The target is the 16S rRNA (guanine(966)-N(2))-methyltransferase RsmD from Chloroflexota, possibly a single domain of it: MRVIAGKAKGHSLKCPKEPHIRPTADMIRGAIFSALESLPIDWTPTLDLYAGTGALGIEALSRGAEEADFVEQNPKCCSIIKENLEHTGFTEKARVYRLEARKAIRTLHKQYGLVFMDPPYSDRTTQTIMKDMASSDLVGRQSTIVMEHSQRTNPESSYGEFQMTKRLRHGDTCVSIFRQGGGPN

The starting binder is a 126-residue nanobody: QVQLQESGGGLVQAGGSLRLSCAASGGTDSILTMAWFRQAPGKAREFAAGIQKYGIDNDYEDSVKGRFTISRDNAKNTMYLQMNSLKPEDTAVYYCAASNGLNWRKLKRPSFYKYWGKGTQVTVSS

Predicted structure:
Amino acid sequence: MRVIAGKAKGHSLKCPKEPHIRPTADMIRGAIFSALESLPIDWTPTLDLYAGTGALGIEALSRGAEEADFVEQNPKCCSIIKENLEHTGFTEKARVYRLEARKAIRTLHKQYGLVFMDPPYSDRTTQTIMKDMASSDLVGRQSTIVMEHSQRTNPESSYGEFQMTKRLRHGDTCVSIFRQGGGPN
Amino acid sequence: QVQLQESGGGLVQAGGSLRLSCAASGGTDSILTMAWFRQAPGKAREFAAGIQKYGIDNDYEDSVKGRFTISRDNAKNTMYLQMNSLKPEDTAVYYCAASNGLNWRKLKRPSFYKYWGKGTQVTVSS
Repeated sequence: MRVIAGKAKGHSLKCPKEPHIRPTADMIRGAIFSALESLPIDWTPTLDLYAGTGALGIEALSRGAEEADFVEQNPKCCSIIKENLEHTGFTEKARVYRLEARKAIRTLHKQYGLVFMDPPYSDRTTQTIMKDMASSDLVGRQSTIVMEHSQRTNPESSYGEFQMTKRLRHGDTCVSIFRQGGGPN
Repeated sequence: QVQLQESGGGLVQAGGSLRLSCAASGGTDSILTMAWFRQAPGKAREFAAGIQKYGIDNDYEDSVKGRFTISRDNAKNTMYLQMNSLKPEDTAVYYCAASNGLNWRKLKRPSFYKYWGKGTQVTVSS
């Protein structure tokens, strides 16, 4: 797996061999970032929740994000993210936190412009994490939430003030993009 | 109220070592970031080292990197600074600081820290 574009284009990313850790395919990552680059959004800071190898957060850094936080519970994956950050030259723009994703939502005290979530594939987990994120202080009116899920999972079209604005599909993998509508003060 | 108490300061010859301790009490569950700052006579208070709950790496000011090691004992609610290869320019009052925020971009800013100890003097003679 490789960084697709930006400052670290073509750099290899180390992947774990564990079967429950699935990196996002290069094609779907390309489609995600093509969609994001068409939007007037600030990617800084970026949150990679369920970071795995860090591929999504590192791609955001490569394409110009100035700050990214990576959340991963598995210590082997945390080490891989650190190695990938060192290899791509983004160590000074990033931090890795070892903790469970729902706890991270309650613990982090920062508002993110861009959030990636790739929870384990189940309808209950997807609904729960999306509800937690959408209602949290981690996101606001200028935030974009990108949720990876299986084609068998049916996320709601909205969660609080966040509405699904785009859905991408590649094989068994779907990606849903959520944003808030503009609101008057 | 969170209270911070430093100990372990003193006089040491250049090349020597000291270990500072910062004991935290009073509502410590909300503390997510702790740091050591130092202030030499006539200078501004400067960041020396920081440790974040759930972080996999710690942070150091460039002039102490490789010589100082920050660590935390969660069971004792105590942060440590192991200071090796001490130099006269390390002479300062060392302050323990704590924040209930988790934001690594603000680690070096004294205004990020809500709670402060009274400081402990470290003097390194040539």

The site centres on the target strand A94 to R98, with E67 and D69 on a neighbouring strand and K82, K103 and T107 on helices. Numbering is sequential along each chain, without an antibody scheme. All structures and binding changes here are computed, and none is confirmed by measurement.

## Variant 1: Q52H+D57N

In the binder's CDR2, Q52 hydrogen-bonds to target Y97, and D57 forms a salt bridge with target K82. True or false: Q52H+D57N impairs recognition?

Result: True, predicted recognition is far poorer than at the start. No reliable bound arrangement emerges, and the two mutations' effects cannot be separated.

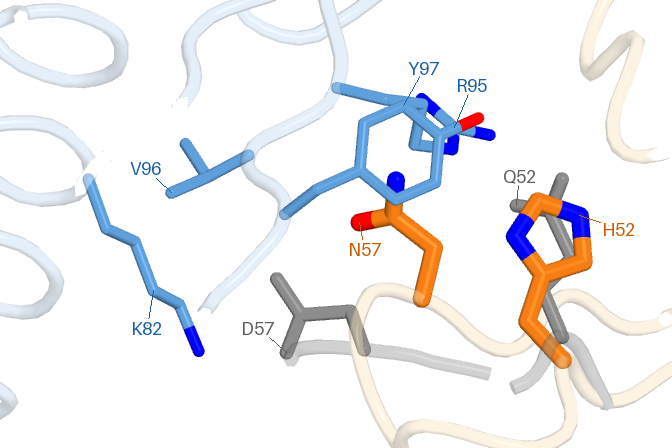
Q52H+D57N laid onto the earlier pose near target K82 and Y97, with old side chains gray, new ones orange and target residues blue. Each close-up shows one of several predicted models, with close polar atoms joined by dashes; the discussion ignores those that don't recur across predictions.

## Variant 2: W104D

W104 in CDR3 lies against target E67, E92 through R95, and Y97, and hydrogen-bonds to D69. What is the verdict on W104D?

Result: Unfavourable, with much weaker predicted binding and no dependable placement. Aspartate probably fails by removing a broad ring and bringing negative charge toward target E67 and D69.

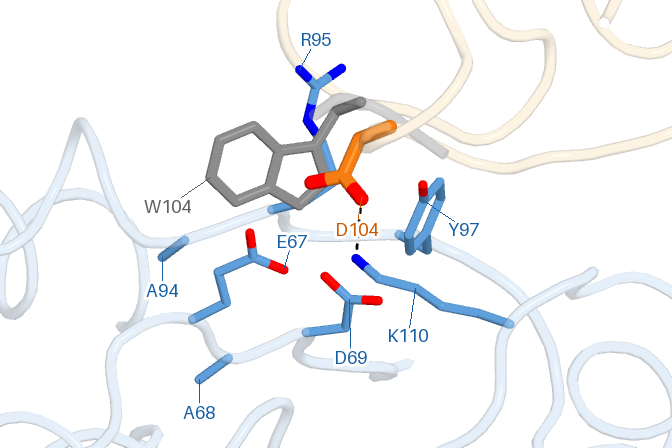
W104D with target E67, D69, R95 and Y97.

## Variant 3: Y54K

Y54 in CDR2 pairs its backbone with target R98, rests on L99, K103 and T107, and hydrogen-bonds to K103. Would skipping Y54K mean missing a better binder?

Result: No, predicted binding declines sharply, and the complex becomes uncertain. Losing the ring and placing a positive charge near target K103 are both plausible causes.

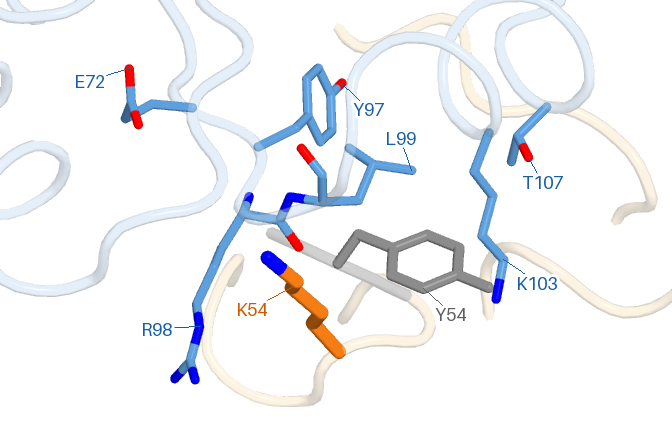
Y54K laid onto the earlier pose beside target R98, L99, K103 and T107.

## Variant 4: Y54W+D59E

The same tyrosine changes along with CDR2's D59, which forms a salt bridge with target R95. Is Y54W+D59E a gain, a loss or neutral?

Result: A predicted loss. E59 keeps the bridge, and W54 keeps the packing and backbone pairing but lacks the hydrogen bond to target K103. That bond may matter, or the longer acid may fit less well.

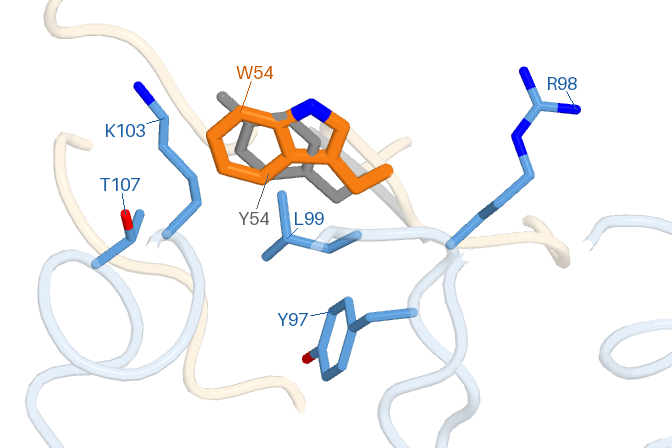
Y54W with target R98, L99, K103 and T107.

## Variant 5: L32T

L32 in CDR1 leans on target T107. If we make L32T, do we lose affinity?

Result: No, predicted affinity is about the same, and the starting design remains the current lead. T32 only grazes target T107, while binder L102 and N103 gain hydrogen bonds to the backbone of target H109. The leucine's contact seems dispensable.

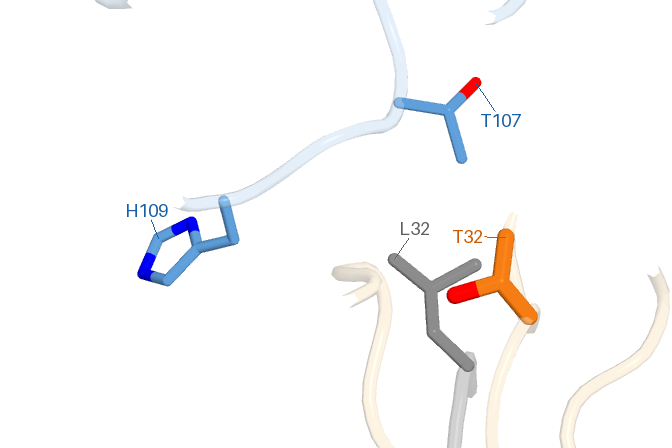
L32T with target T107 and H109.

## Variant 6: K53L+Y54V

K53 in CDR2 hardly reaches target Y97, while its neighbour Y54 covers target L99, K103 and T107. After K53L+Y54V, does binding go down?

Result: Yes, predicted binding drops steeply, with no trustworthy docking. A valine too small to replace the ring is a likely cause, though K53L may contribute.

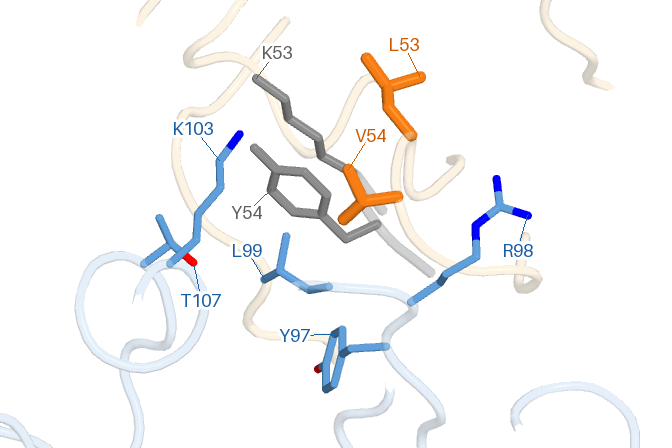
K53L+Y54V with target Y97, L99, K103 and T107.

## Variant 7: D57Q

Binder D57 lies against target K82 and pairs with its charge. True or false: D57Q impairs recognition?

Result: False, predicted recognition improves, and this becomes the current lead. Q57 leaves target K82 to pack against R95 and hydrogen-bond to the V96 backbone. Reaching the strand with a longer, neutral amide appears worth more than the salt bridge.

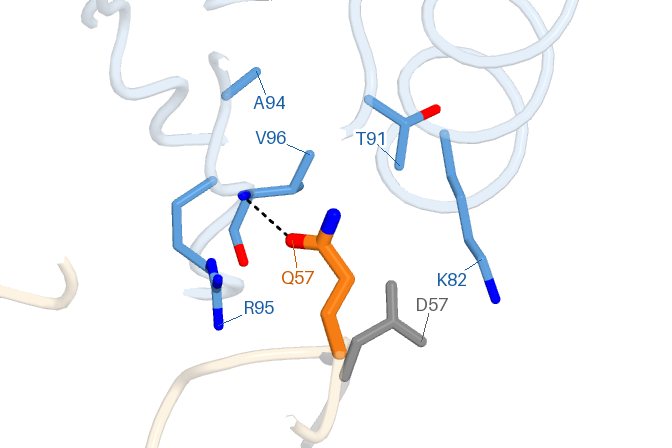
D57Q with target K82, R95 and V96.

## Variant 8: Q52A+W104D

In the current lead, Q52 hydrogen-bonds to target Y97, while W104 bonds to target D69 and covers E67 and K93 through R95. How should we judge Q52A+W104D?

Result: Unfavourable, with far weaker predicted binding and no credible complex. W104D was already damaging alone, so this says little about Q52A.

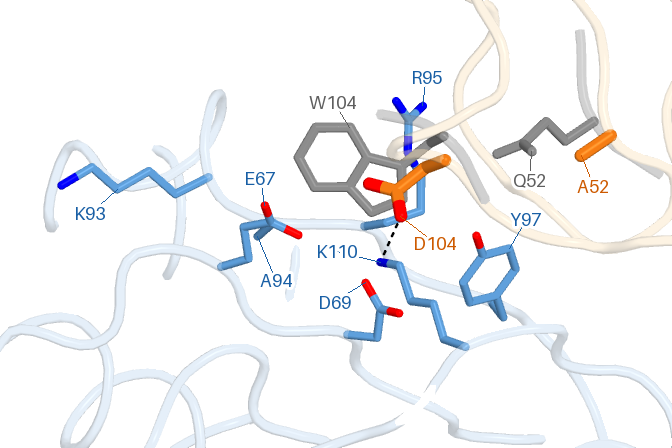
Q52A+W104D with target E67, D69, R95 and Y97.

## Variant 9: L32N+R105L

Binder L32 touches target T107, and R105 in CDR3 forms a salt bridge with target E67. Would leaving out L32N+R105L cost us a better binder?

Result: No, modelled binding is far worse. Both new side chains still touch their partners, but leucine cannot pair with the charge of target E67. Since position 32 tolerated threonine, R105L is the likelier cause.

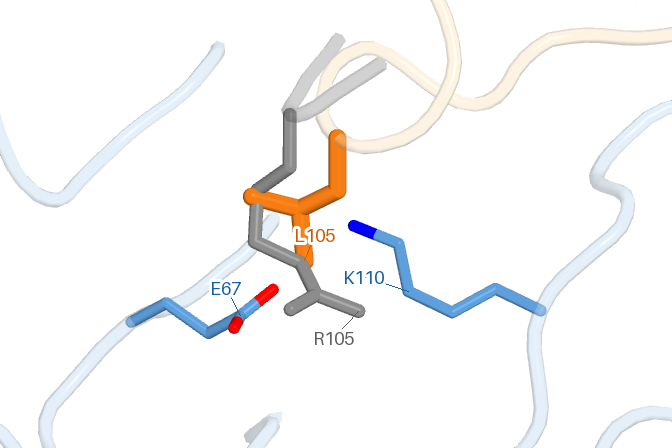
R105L with target E67 and K110.

## Variant 10: Q52M+G55V

Binder Q52 hydrogen-bonds to target Y97, and G55 in CDR2 only brushes target V96 and Y97. Do we label Q52M+G55V gain, loss or neutral?

Result: A predicted gain, and both mutations join D57Q in the current lead. M52 makes no lasting contact, whereas V55 settles against target R95 and Y97. The added nonpolar packing probably outweighs the lost hydrogen bond, although neither mutation is tested alone.

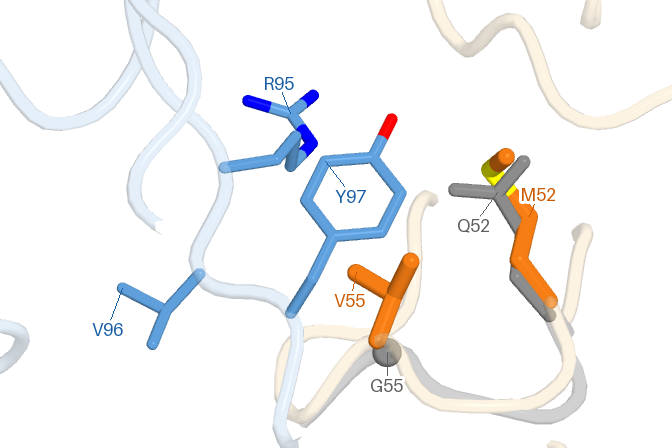
Q52M+G55V with target R95, V96 and Y97.

## Variant 11: Q57E+L102K

Binder Q57 now touches target K82, R95 and V96, bonding to the V96 backbone. L102 in CDR3 rests on target Y97, and its backbone bonds to target H109. Does Q57E+L102K cost affinity?

Result: Yes, predicted affinity falls greatly. E57 trades the strand contacts for a salt bridge with target K82, close to the like charge of E86. K102 touches target H109 but leaves Y97. Either change could explain the drop.

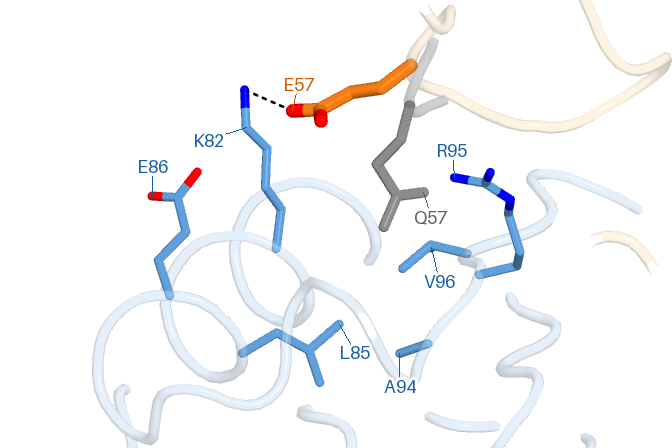
Q57E with target K82, E86, R95 and V96.

## Variant 12: K106R

K106 in CDR3 has no persistent contact with the target. Does binding go down after K106R?

Result: No, predicted binding stays level, and the mutation is not carried forward. Arginine also finds no partner, which probably explains the indifference.

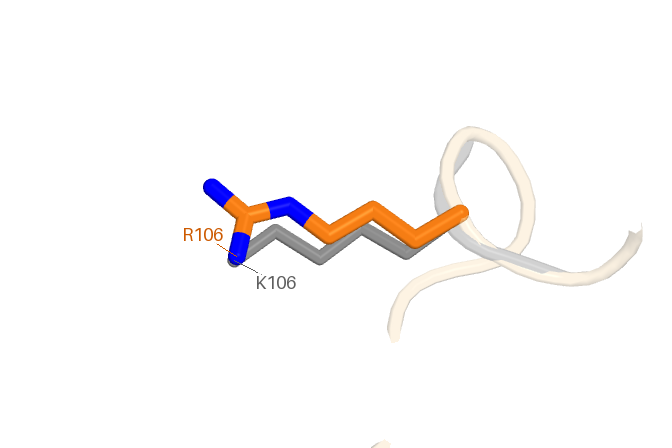
K106R, with no target residue near enough to draw.

## Variant 13: D59N+N103L

Binder D59 pairs with target R95, while N103 in CDR3 skims target H109 and K110. True or false: D59N+N103L impairs recognition?

Result: True, and severely so in the prediction. N59 loses hold of target R95, L103 scarcely meets target H109, and binder W104 loses its contacts with target E67 and D69. Removing the charge at 59 is the likeliest cause, though it is not isolated.

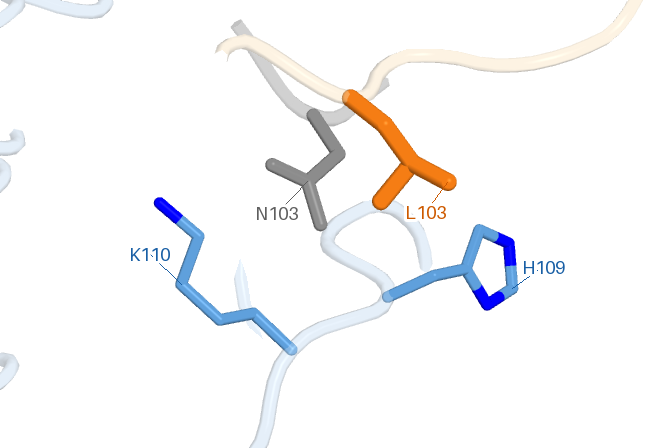
N103L with target H109 and K110.

## Variant 14: Y54F+W104M

Besides their ring packing, binder Y54 and W104 hydrogen-bond to target K103 and D69, respectively. What is the verdict on Y54F+W104M?

Result: Unfavourable, with much weaker computed binding and no well-defined complex. Neither new side chain can make the old hydrogen bond, and methionine lacks tryptophan's flat surface. These losses may all contribute.

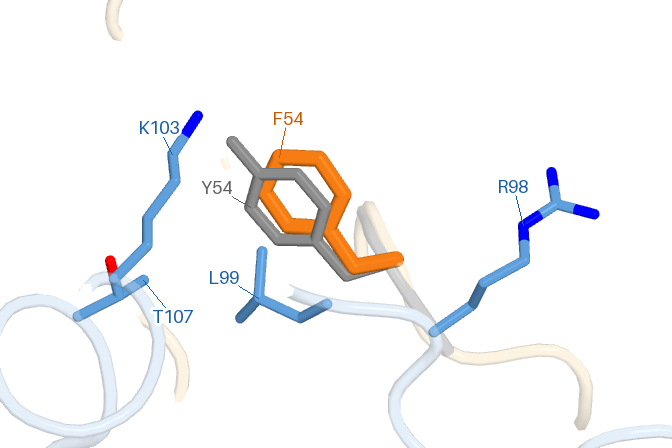
Y54F with target R98, L99, K103 and T107.

## Variant 15: D59E+L102Y

Binder D59 bridges to target R95, and binder L102 contacts target Y97 and H109. Would passing over D59E+L102Y mean missing a better binder?

Result: No, predicted binding declines heavily, even though Y102 spreads across target Y97, T107, L108 and H109. E59 keeps its bridge but sits near target E92, so repulsion may contribute, as may the tyrosine's bulk.

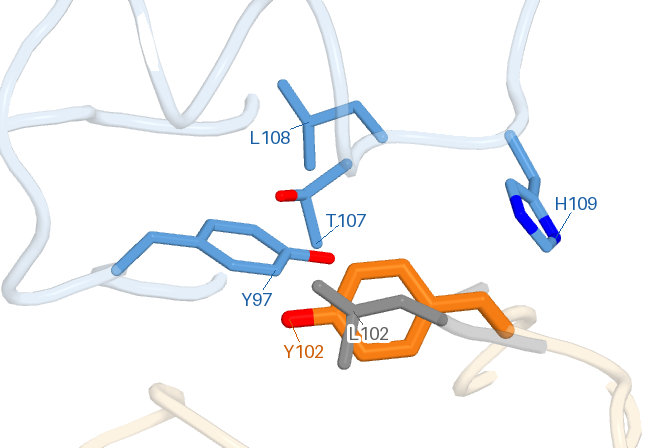
L102Y with target Y97, T107, L108 and H109.

## Variant 16: L32N+G101T

Binder L32 now only grazes target T107 and H109, and G101 in CDR3 just reaches target H109. Is L32N+G101T a gain, a loss or neutral?

Result: Neutral in the prediction, so the current lead stands. T101 rests against target H109 and N32 hardly touches it, suggesting that this edge contributes little.

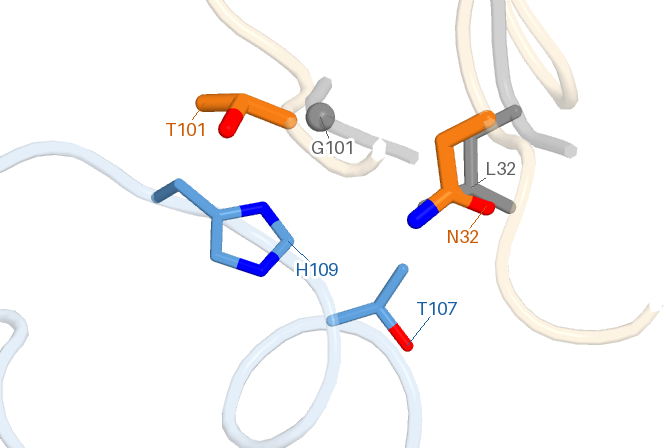
L32N+G101T with target T107 and H109.

## Variant 17: L32F+Y54S

Binder L32 lightly touches target T107 and H109, whereas Y54 engages target R98, L99, K103 and T107. If we make L32F+Y54S, do we lose affinity?

Result: Yes, predicted affinity falls sharply, and the binder has no reliable position. Losing the ring at 54 fits the earlier failures, though the bulkier F32 cannot be excluded.

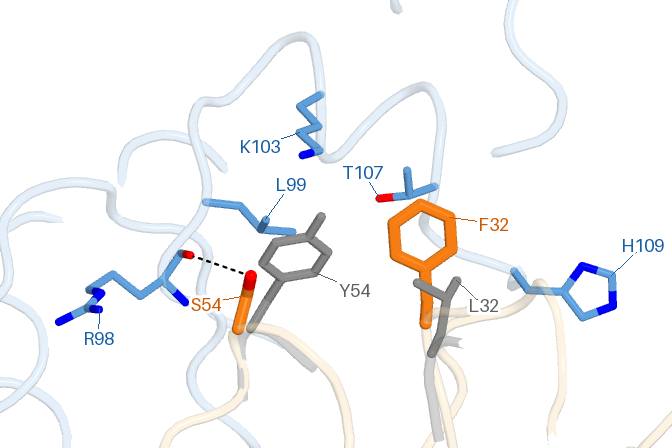
L32F+Y54S with target L99, K103, T107 and H109.

## Variant 18: N103R+L107I

In CDR3, N103 skims target H109 and K110, and binder L107 makes no stable target contact. After N103R+L107I, does binding go down?

Result: No, predicted binding goes up, and both mutations are kept. R103 only brushes target H109 and I107 has no steady partner, so their own contacts do not explain the gain. New hydrogen bonds, from the binder's L102 backbone to target Y97 and from R105 to the target's E66 backbone, suggest a subtly repositioned loop.

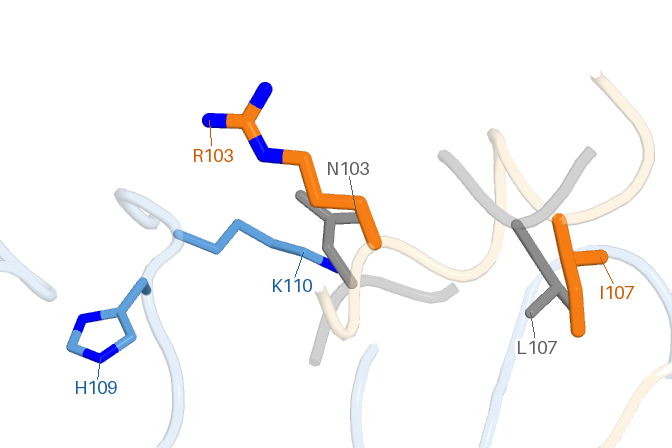
N103R+L107I with target H109 and K110.

## What the predictions favour

The best design carries Q52M+G55V+D57Q+N103R+L107I. Its interface is modelled with confidence, and it is predicted to bind far better than the start.

Its sequence is: QVQLQESGGGLVQAGGSLRLSCAASGGTDSILTMAWFRQAPGKAREFAAGIMKYVIQNDYEDSVKGRFTISRDNAKNTMYLQMNSLKPEDTAVYYCAASNGLRWRKIKRPSFYKYWGKGTQVTVSS

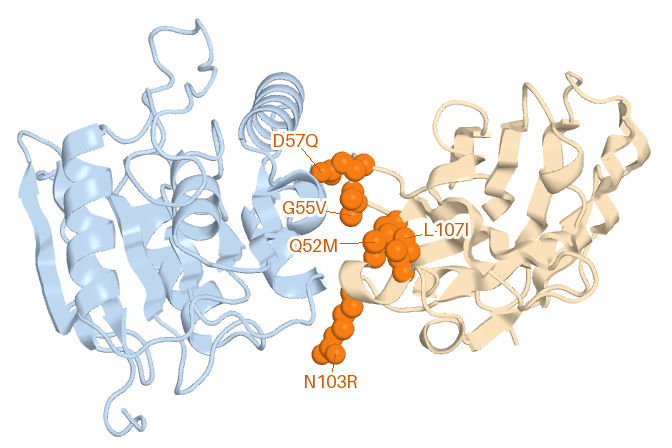
The final complex, with the target pale blue, the binder pale orange and side chains that differ from the start as orange spheres.

The predictions favour a CDR2 that pairs with the target's strand, the backbones of binder Y54 and I56 bonding to target R98 and V96. Along that loop, they favour tyrosine at 54 against target L99 and T107, a compact nonpolar residue at 55 against target R95 and Y97, neutral glutamine at 57 reaching the target's V96 backbone, and aspartate at 59 facing target R95. Binder I56 also contacts target C78 and K82, but is never varied.

In CDR3, they favour tryptophan at 104, bonded to target D69, and arginine at 105, paired with target E67. Leucine is the safest choice at 102, while binder positions 32 and 106 tolerate some change.

The predictions argue most directly against replacing the rings at 54 and 104 with charges that match their target neighbours. Paired mutations also caution against restoring an acid at 57, lengthening or neutralising D59, and removing the charge at 105.